# A nanobody against an HxlR family transcriptional regulator

Target, a bacterial DNA-binding regulator of the HxlR family: MLDQIGSKWAVLVMGELGRHGARRFTELRQHLGGISEKMLTQTLRTLERDGLILRTVYPEAPIRVEYELTPLGQTLRGPLKALTEWSTQHIEEVVDARQKYDERTRK

Starting nanobody (VHH): EVQLVESGGGLVQAGGSLRLSCAASGFSVSDYVMTWYRQAPGKEREWVAAITSTGMINYADSVKGRFTISRDNSKNTVYLQMNSLKPEDTAVYYCNVQEVRPNDSVEEYWGQGTQVTVSS

In silico complex, binder last:
Amino acid sequence: MLDQIGSKWAVLVMGELGRHGARRFTELRQHLGGISEKMLTQTLRTLERDGLILRTVYPEAPIRVEYELTPLGQTLRGPLKALTEWSTQHIEEVVDARQKYDERTRK
Amino acid sequence: EVQLVESGGGLVQAGGSLRLSCAASGFSVSDYVMTWYRQAPGKEREWVAAITSTGMINYADSVKGRFTISRDNSKNTVYLQMNSLKPEDTAVYYCNVQEVRPNDSVEEYWGQGTQVTVSS
Repeated sequence: MLDQIGSKWAVLVMGELGRHGARRFTELRQHLGGISEKMLTQTLRTLERDGLILRTVYPEAPIRVEYELTPLGQTLRGPLKALTEWSTQHIEEVVDARQKYDERTRK
Repeated sequence: EVQLVESGGGLVQAGGSLRLSCAASGFSVSDYVMTWYRQAPGKEREWVAAITSTGMINYADSVKGRFTISRDNSKNTVYLQMNSLKPEDTAVYYCNVQEVRPNDSVEEYWGQGTQVTVSS
């Protein structure tokens, strides 16, 4: 559970859906620069399987598919925002600690 | 093996009605998007109506109010009820099943079609 919803792409996908509402696959991929089609596909499948997003298929020509946060998915916006804010506030401190560890353990 | 067999086509006078059937095998019609298309001679294939796995329905503007798509899960069959038929409805009608993947790509299968001819 935490490995999946705590992944970089899961956080970013849920963030995009939270800010903009329902989105198509191509819109998500465009906005999340650097994500591969395979990675976005797997991320969406995982989030859908966990009940955090809803996939809706509309009977149109061509077929339209949209993704949006479920009520359960919406409950994660606060926790993820808090984690992102902590990361932003402490990133330099974390990087410094990592560099000291790497220098100490380098071989 | 996925199979779609259309039936119910024929010759009908303008203003008349026909009911098309699409009998499916190898999959459940309730799990996929089922779509009717039609193609008149010399024209491109035209989307007519669709029903999704969740039961959402849509129609092309040219048939809205005259045609009704439905399905019977116990018979694994999709129907197209066509009322108030016009000569311009003359076409081969095709049943189609579509599996829509997360990346919006579609895997689809087609029936062989059934001829509908509407005389004036």

The site spans helices, strands and loops of the target. In the starting complex, the target loop carrying P59, E60, A61 and I63 lies against the nanobody's CDR2, its framework residue W47 and V33 of CDR1. CDR3 runs past target strand residues R55, V65 and Y67 to reach the helical residues F25, E37 and T41.

All structures and binding effects described here come from computer modelling, not from measurement. Numbering is sequential along each chain, without an antibody scheme. Every substitution is in the nanobody, and each variant is compared with the working design, the best one up to that point.

## 1. E99→I

With E99→I in CDR3, the modelled interface deteriorates sharply. The glutamate has no steady contact with the target, yet the variant cannot be placed with confidence. Contacts do not explain this result, though an effect on the shape of CDR3 is possible. The starting sequence remains the working design.

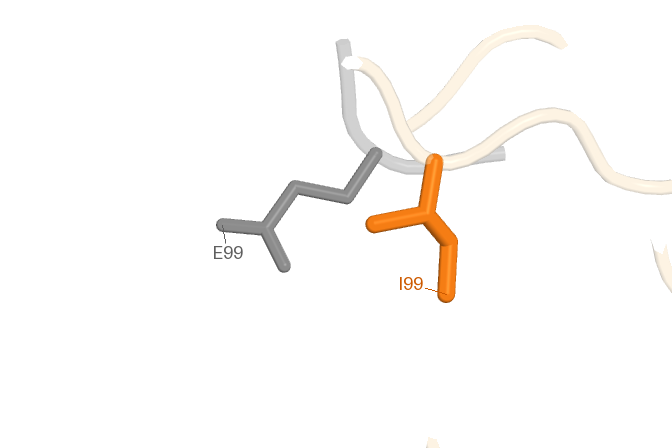
E99→I, with the old side chain gray and the new one orange; target residues, blue in other close-ups, are too distant to be drawn. Throughout, dashed lines are the polar contacts of just the one model drawn; the text follows the consensus of the predictions, so the two can differ.

## 2. T52→V/V100→I

T52→V in CDR2 and V100→I in CDR3 leave the modelled interface about level, and neither is kept. Valine, similar in shape to threonine, rests on the same target residues, V57 and P59. Isoleucine preserves the backbone hydrogen bond to target R55 and the packing against I63 and V65. Binder Q98 loses contact with I63 at no evident net cost.

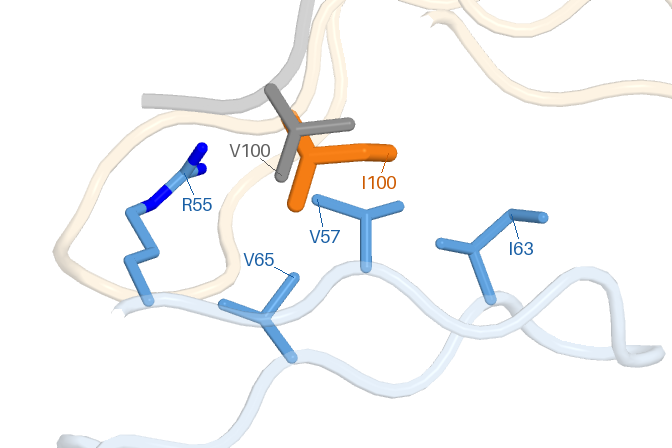
V100→I beside target R55, V57, I63 and V65.

## 3. I57→G

I57→G in CDR2 is expected to hurt greatly and is dropped. The isoleucine only grazes target P59, but without it no reliable binding arrangement emerges. Glycine removes the side chain and loosens the backbone, which may unsettle the flanking binder residues M56 and N58, both in contact with P59.

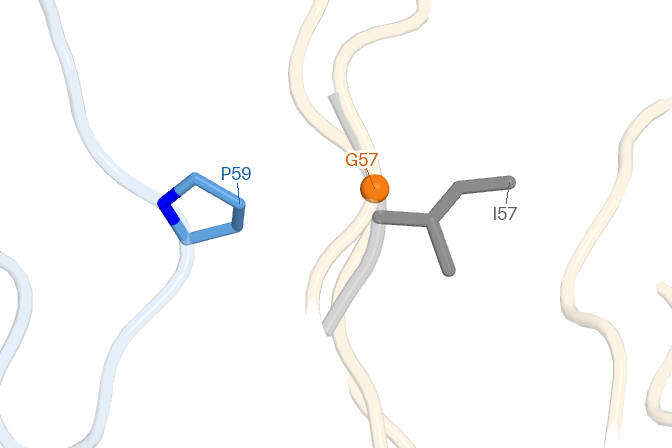
I57→G near target P59.

## 4. T52→P

The modelled interface deteriorates severely with T52→P, so threonine stays. In the working design it lies against target V57 and P59, whereas the variant has no dependable placement. Proline restricts the backbone and lacks an amide hydrogen, and it plausibly distorts this part of CDR2.

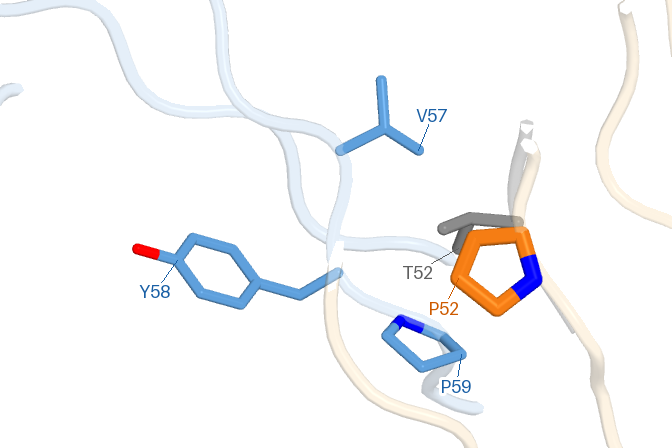
T52→P laid onto the earlier design's pose, with target V57, Y58 and P59.

## 5. V33→L/T52→I

Combining V33→L in CDR1 with T52→I is expected to hurt badly, and the pair is discarded. Binder V33 originally meets target I63, and T52 meets V57 and P59; the variant yields no convincing complex. Both replacements are larger, which suggests crowding against the target loop, although either could be responsible.

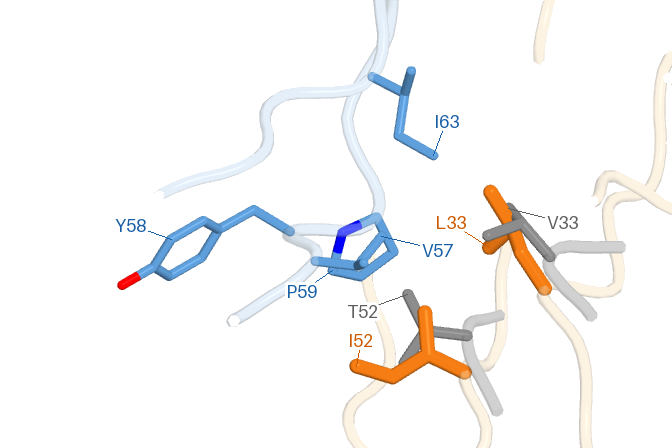
V33→L/T52→I with target V57, Y58, P59 and I63.

## 6. R101→G/N103→H

With R101→G/N103→H in CDR3, the modelled interface improves, and this becomes the working design. Binder R101 only brushes target R55, whereas G101 forms a backbone hydrogen bond to it. Glycine may permit a better backbone angle while removing a positive charge near the target arginine. H103 retains the asparagine's contact with target F25 and a hydrogen bond to E37, but no longer packs against E37.

Elsewhere, binder V100 trades target V65 for V57, Q98 leaves target I63, and D104 loses its salt bridge to target R24. This variant alone cannot assign the gain to either substitution.

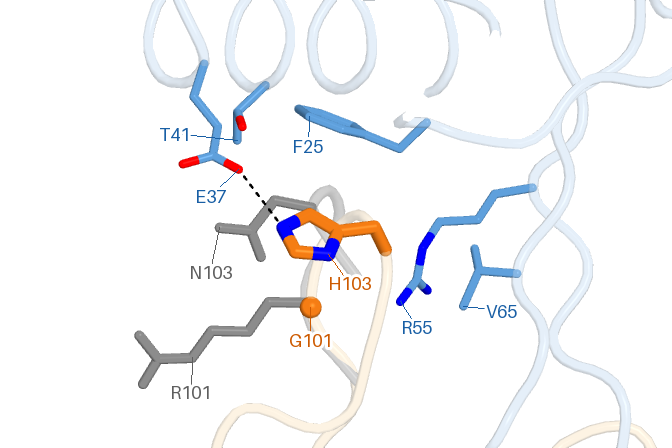
R101→G/N103→H among target F25, E37, T41, R55 and V65.

## 7. M56→L/G101→A

M56→L/G101→A makes the modelled interface deteriorate markedly and is not retained. Leucine covers target Y58 and P59, as methionine does in the working design, and binder Q98 regains target I63. Alanine, however, loses the backbone hydrogen bond to target R55. Even a methyl group may disfavor the conformation that glycine adopts, though the leucine could share the blame.

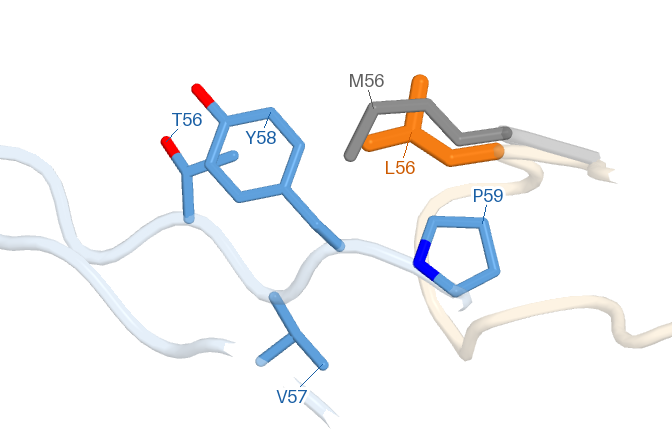
M56→L alongside target T56, V57, Y58 and P59.

## 8. V100→L/D104→S

The CDR3 pair V100→L/D104→S is expected to hurt considerably, leaving the working design unchanged. Leucine keeps the backbone bond to target R55 and the contacts with V57 and I63. Serine gives up the aspartate's marginal touch on target V65, while binder Q98 returns to I63. Such small contact changes do not account for so large a decline.

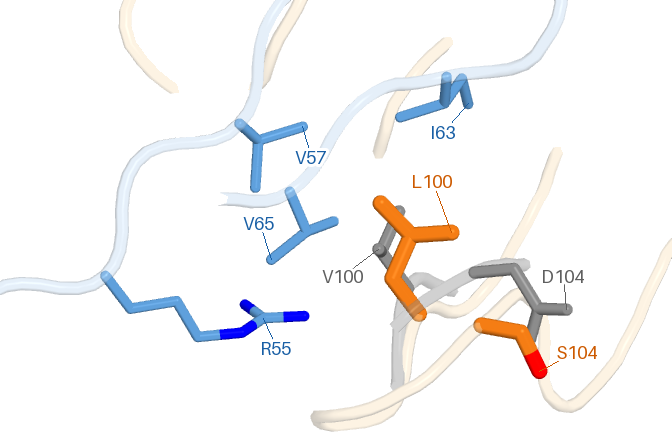
V100→L/D104→S with target R55, V57, I63 and V65.

## 9. V100→K/P102→Q

Under V100→K/P102→Q, the modelled interface deteriorates steeply, and both are set aside. Binder V100 normally sits on target V57 and I63, while P102 touches target F25 and T41 and bonds through its backbone to Y67. The variant has no trustworthy position. Lysine brings charge to a nonpolar patch near target R55, and losing proline may relax the loop; either could contribute.

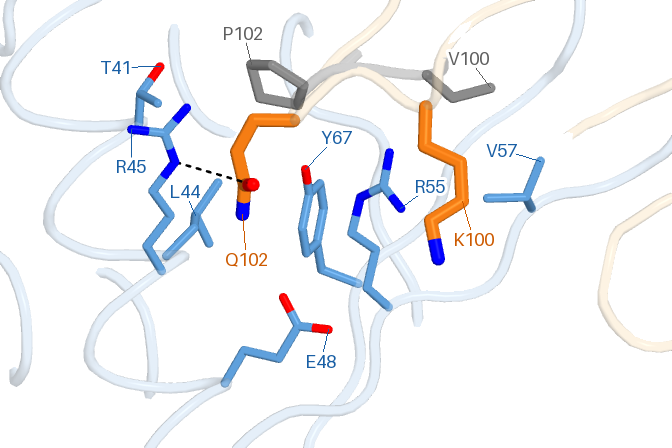
V100→K/P102→Q with target T41, L44, R45, E48, R55, V57 and Y67.

## 10. V100→Q/D104→W

V100→Q/D104→W is expected to hurt severely and is rejected. The predicted complex is too uncertain for new contacts to be read. Glutamine puts a polar amide where valine meets target V57 and I63, and tryptophan adds a large ring where aspartate only skims V65. A polarity mismatch and excess bulk are both plausible causes.

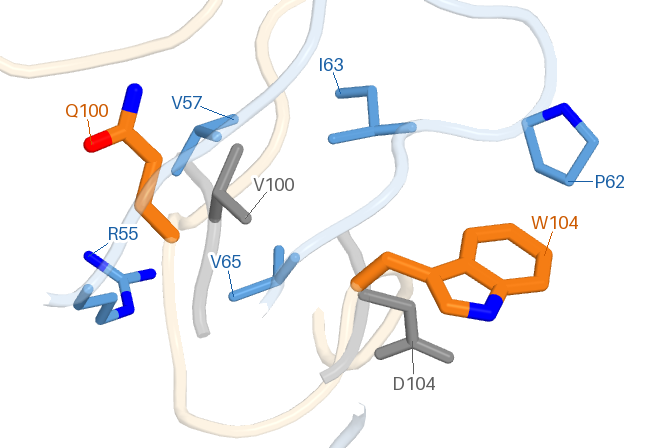
V100→Q/D104→W near target R55, V57, P62, I63 and V65.

## 11. V33→D/H103→E

The modelled interface deteriorates greatly with V33→D/H103→E, and neither is carried forward. No credible placement remains. Aspartate would press a charge against nonpolar target I63. Glutamate replaces a histidine that touches target F25 and hydrogen-bonds to E37, so it would face a like charge. Both appear ill suited, but their effects are not separated.

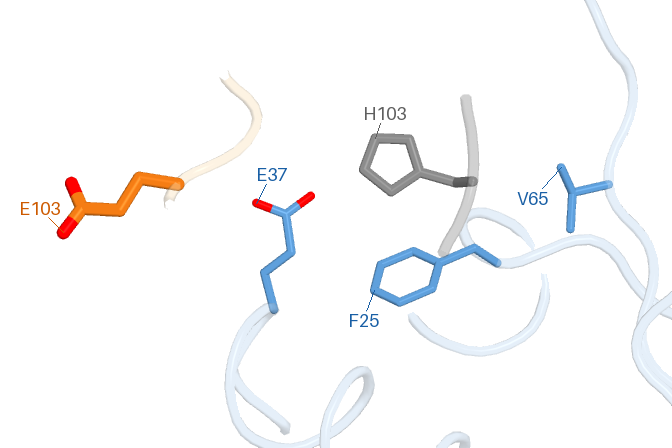
H103→E superimposed on the earlier design's pose, with target F25, E37 and V65.

## 12. M56→Y/V100→I

M56→Y/V100→I is expected to hurt, so the working design stands. Tyrosine keeps target P59 but exchanges Y58 for T56. Isoleucine still meets target V57 and I63, yet its backbone hydrogen bond to R55 is missing. That loss may matter, although I100 keeps the bond in variant 2 and so does not inherently prevent it.

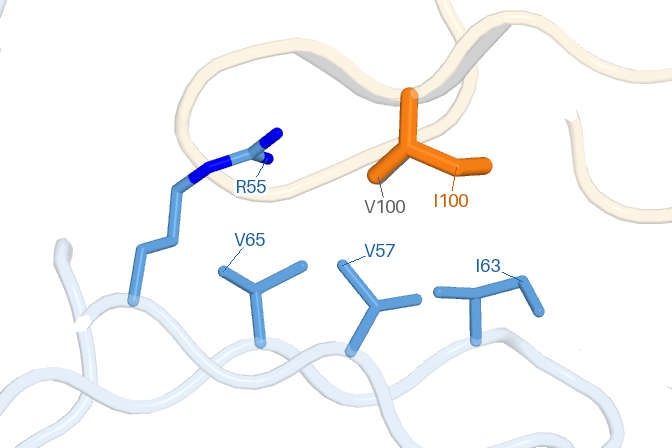
V100→I with target R55, V57, I63 and V65.

## 13. P102→Y

P102→Y leaves the modelled interface essentially unchanged in quality and is not adopted. Tyrosine keeps target T41 and the backbone bond to Y67, gives up F25, and spreads across L44, R45, E48, R55 and Y67, hydrogen-bonding to E48. Binder D104 recovers its salt bridge with target R24, while V100 loses target V57. A broader footprint does not by itself ensure a better prediction.

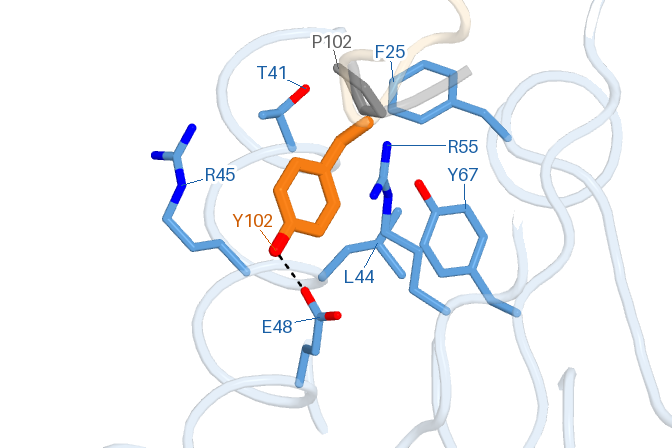
P102→Y among target F25, T41, L44, R45, E48, R55 and Y67.

## 14. V100→I/G101→K

With V100→I/G101→K, the modelled interface deteriorates sharply, and the pair is dropped. Isoleucine keeps its backbone bond to target R55 and shifts from V57 to V65, and binder Q98 regains target I63. Lysine makes no lasting contact, so the glycine's bond to R55 disappears, as does the backbone bond from binder P102 to target Y67. A loop displaced by the lysine is a reasonable, unproven reading.

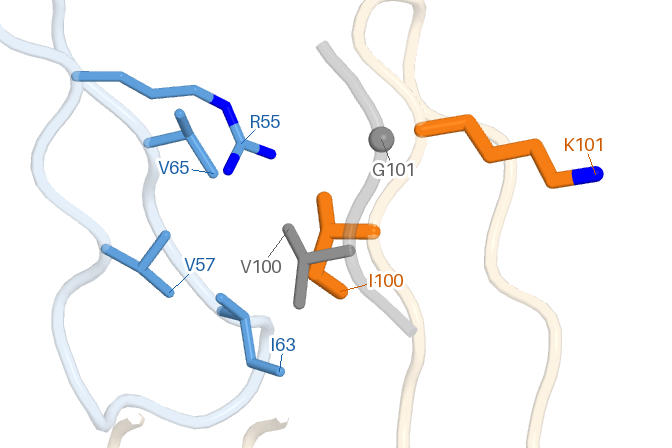
V100→I/G101→K beside target R55, V57, I63 and V65.

## 15. G101→Y

On its own, G101→Y is expected to hurt, and glycine stays. The backbone hydrogen bond to target R55 gives way to glancing contacts with R45 and R55. Binder V100 loses target V57, while Q98 picks up target I63. Arginine, alanine, lysine and tyrosine all lack the bond at position 101, suggesting that it depends on glycine's small size or backbone freedom.

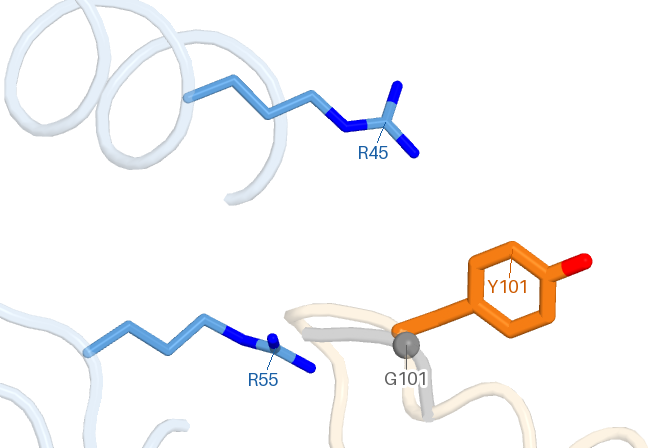
G101→Y near target R45 and R55.

## 16. T52→V/P102→Y

The modelled interface improves with T52→V/P102→Y, and both enter the working design. Valine keeps target V57 and P59, offering these nonpolar residues a methyl group in place of a hydroxyl. Tyrosine again lies across target T41, L44, R45, E48, R55 and Y67, with hydrogen bonds to E48 and, through its backbone, Y67. Binder H103 gains target T26, and V100 loses target V57.

P102→Y is neutral alone, as is T52→V alongside V100→I. The benefit therefore seems to arise from the combination, for reasons the contacts leave unclear.

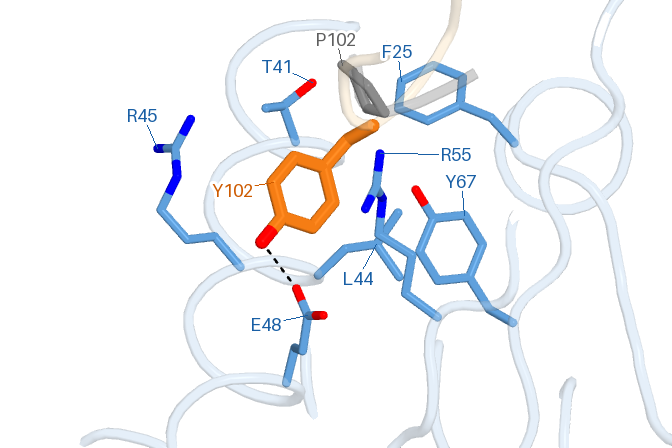
P102→Y with target F25, T41, L44, R45, E48, R55 and Y67.

## 17. H103→N

H103→N, a return to the starting residue, is expected to help and is kept. Histidine touches target F25 and T26 and hydrogen-bonds to E37; asparagine nestles against F25 and E37 without that bond. Binder V100 also regains target V65. The smaller residue may fit better beside Y102. The result hints that glycine drives the gain in variant 6, although the surrounding sequence differs.

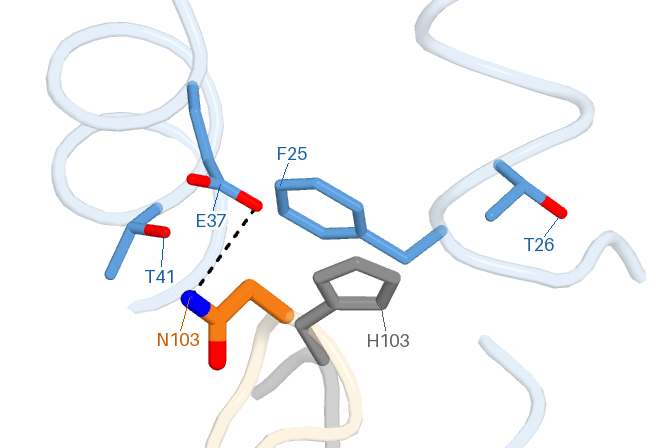
H103→N beside target F25, T26, E37 and T41.

## 18. V52→F/N103→W

V52→F/N103→W causes the modelled interface to deteriorate heavily and is discarded. Compact residues lying against target V57 and P59, and against F25 and E37, become large aromatics, and the nanobody can no longer be positioned reliably. Overfilling one or both sites is a likely explanation.

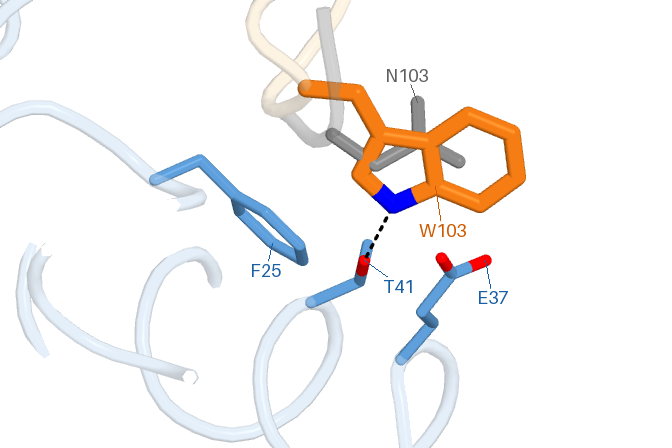
N103→W near target F25, E37 and T41.

## The final design and the target's preferences

The best design overall is variant 17, which differs from the start by T52→V/R101→G/P102→Y. Its modelled interface is greatly improved and is predicted with confidence.

Final nanobody: EVQLVESGGGLVQAGGSLRLSCAASGFSVSDYVMTWYRQAPGKEREWVAAIVSTGMINYADSVKGRFTISRDNSKNTVYLQMNSLKPEDTAVYYCNVQEVGYNDSVEEYWGQGTQVTVSS

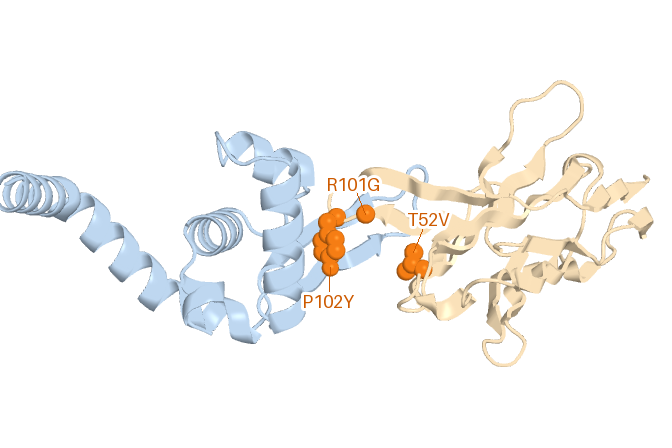
The whole final complex, with the target pale blue, the binder pale orange and side chains that differ from the start as orange spheres.

Around the target's P59 loop, the predictions favor close, largely nonpolar packing. Binder A50, V52, M56 and N58 gather on target P59, with N58 hydrogen-bonding to its backbone. Binder W47 covers target E60 and A61, and V33 meets target I63. Compact side chains such as valine suit positions 33 and 52.

In CDR3, they favor valine at 100, against target I63 and V65, and glycine at 101, both bonding through the backbone to target R55. Tyrosine at 102, when paired with V52, is preferred for reaching the helix that bears target E48. Asparagine at 103 fits against target F25 and E37, and D104 forms a salt bridge with target R24 in the final model.

The predictions disfavor proline at binder position 52, a side chain at 101, and E99→I or I57→G, even though those two positions scarcely engage the target. Evidence from paired substitutions also argues, less directly, against extra bulk at 33, 52 and 103, acidic residues at 33 and 103, and polar or charged residues at 100.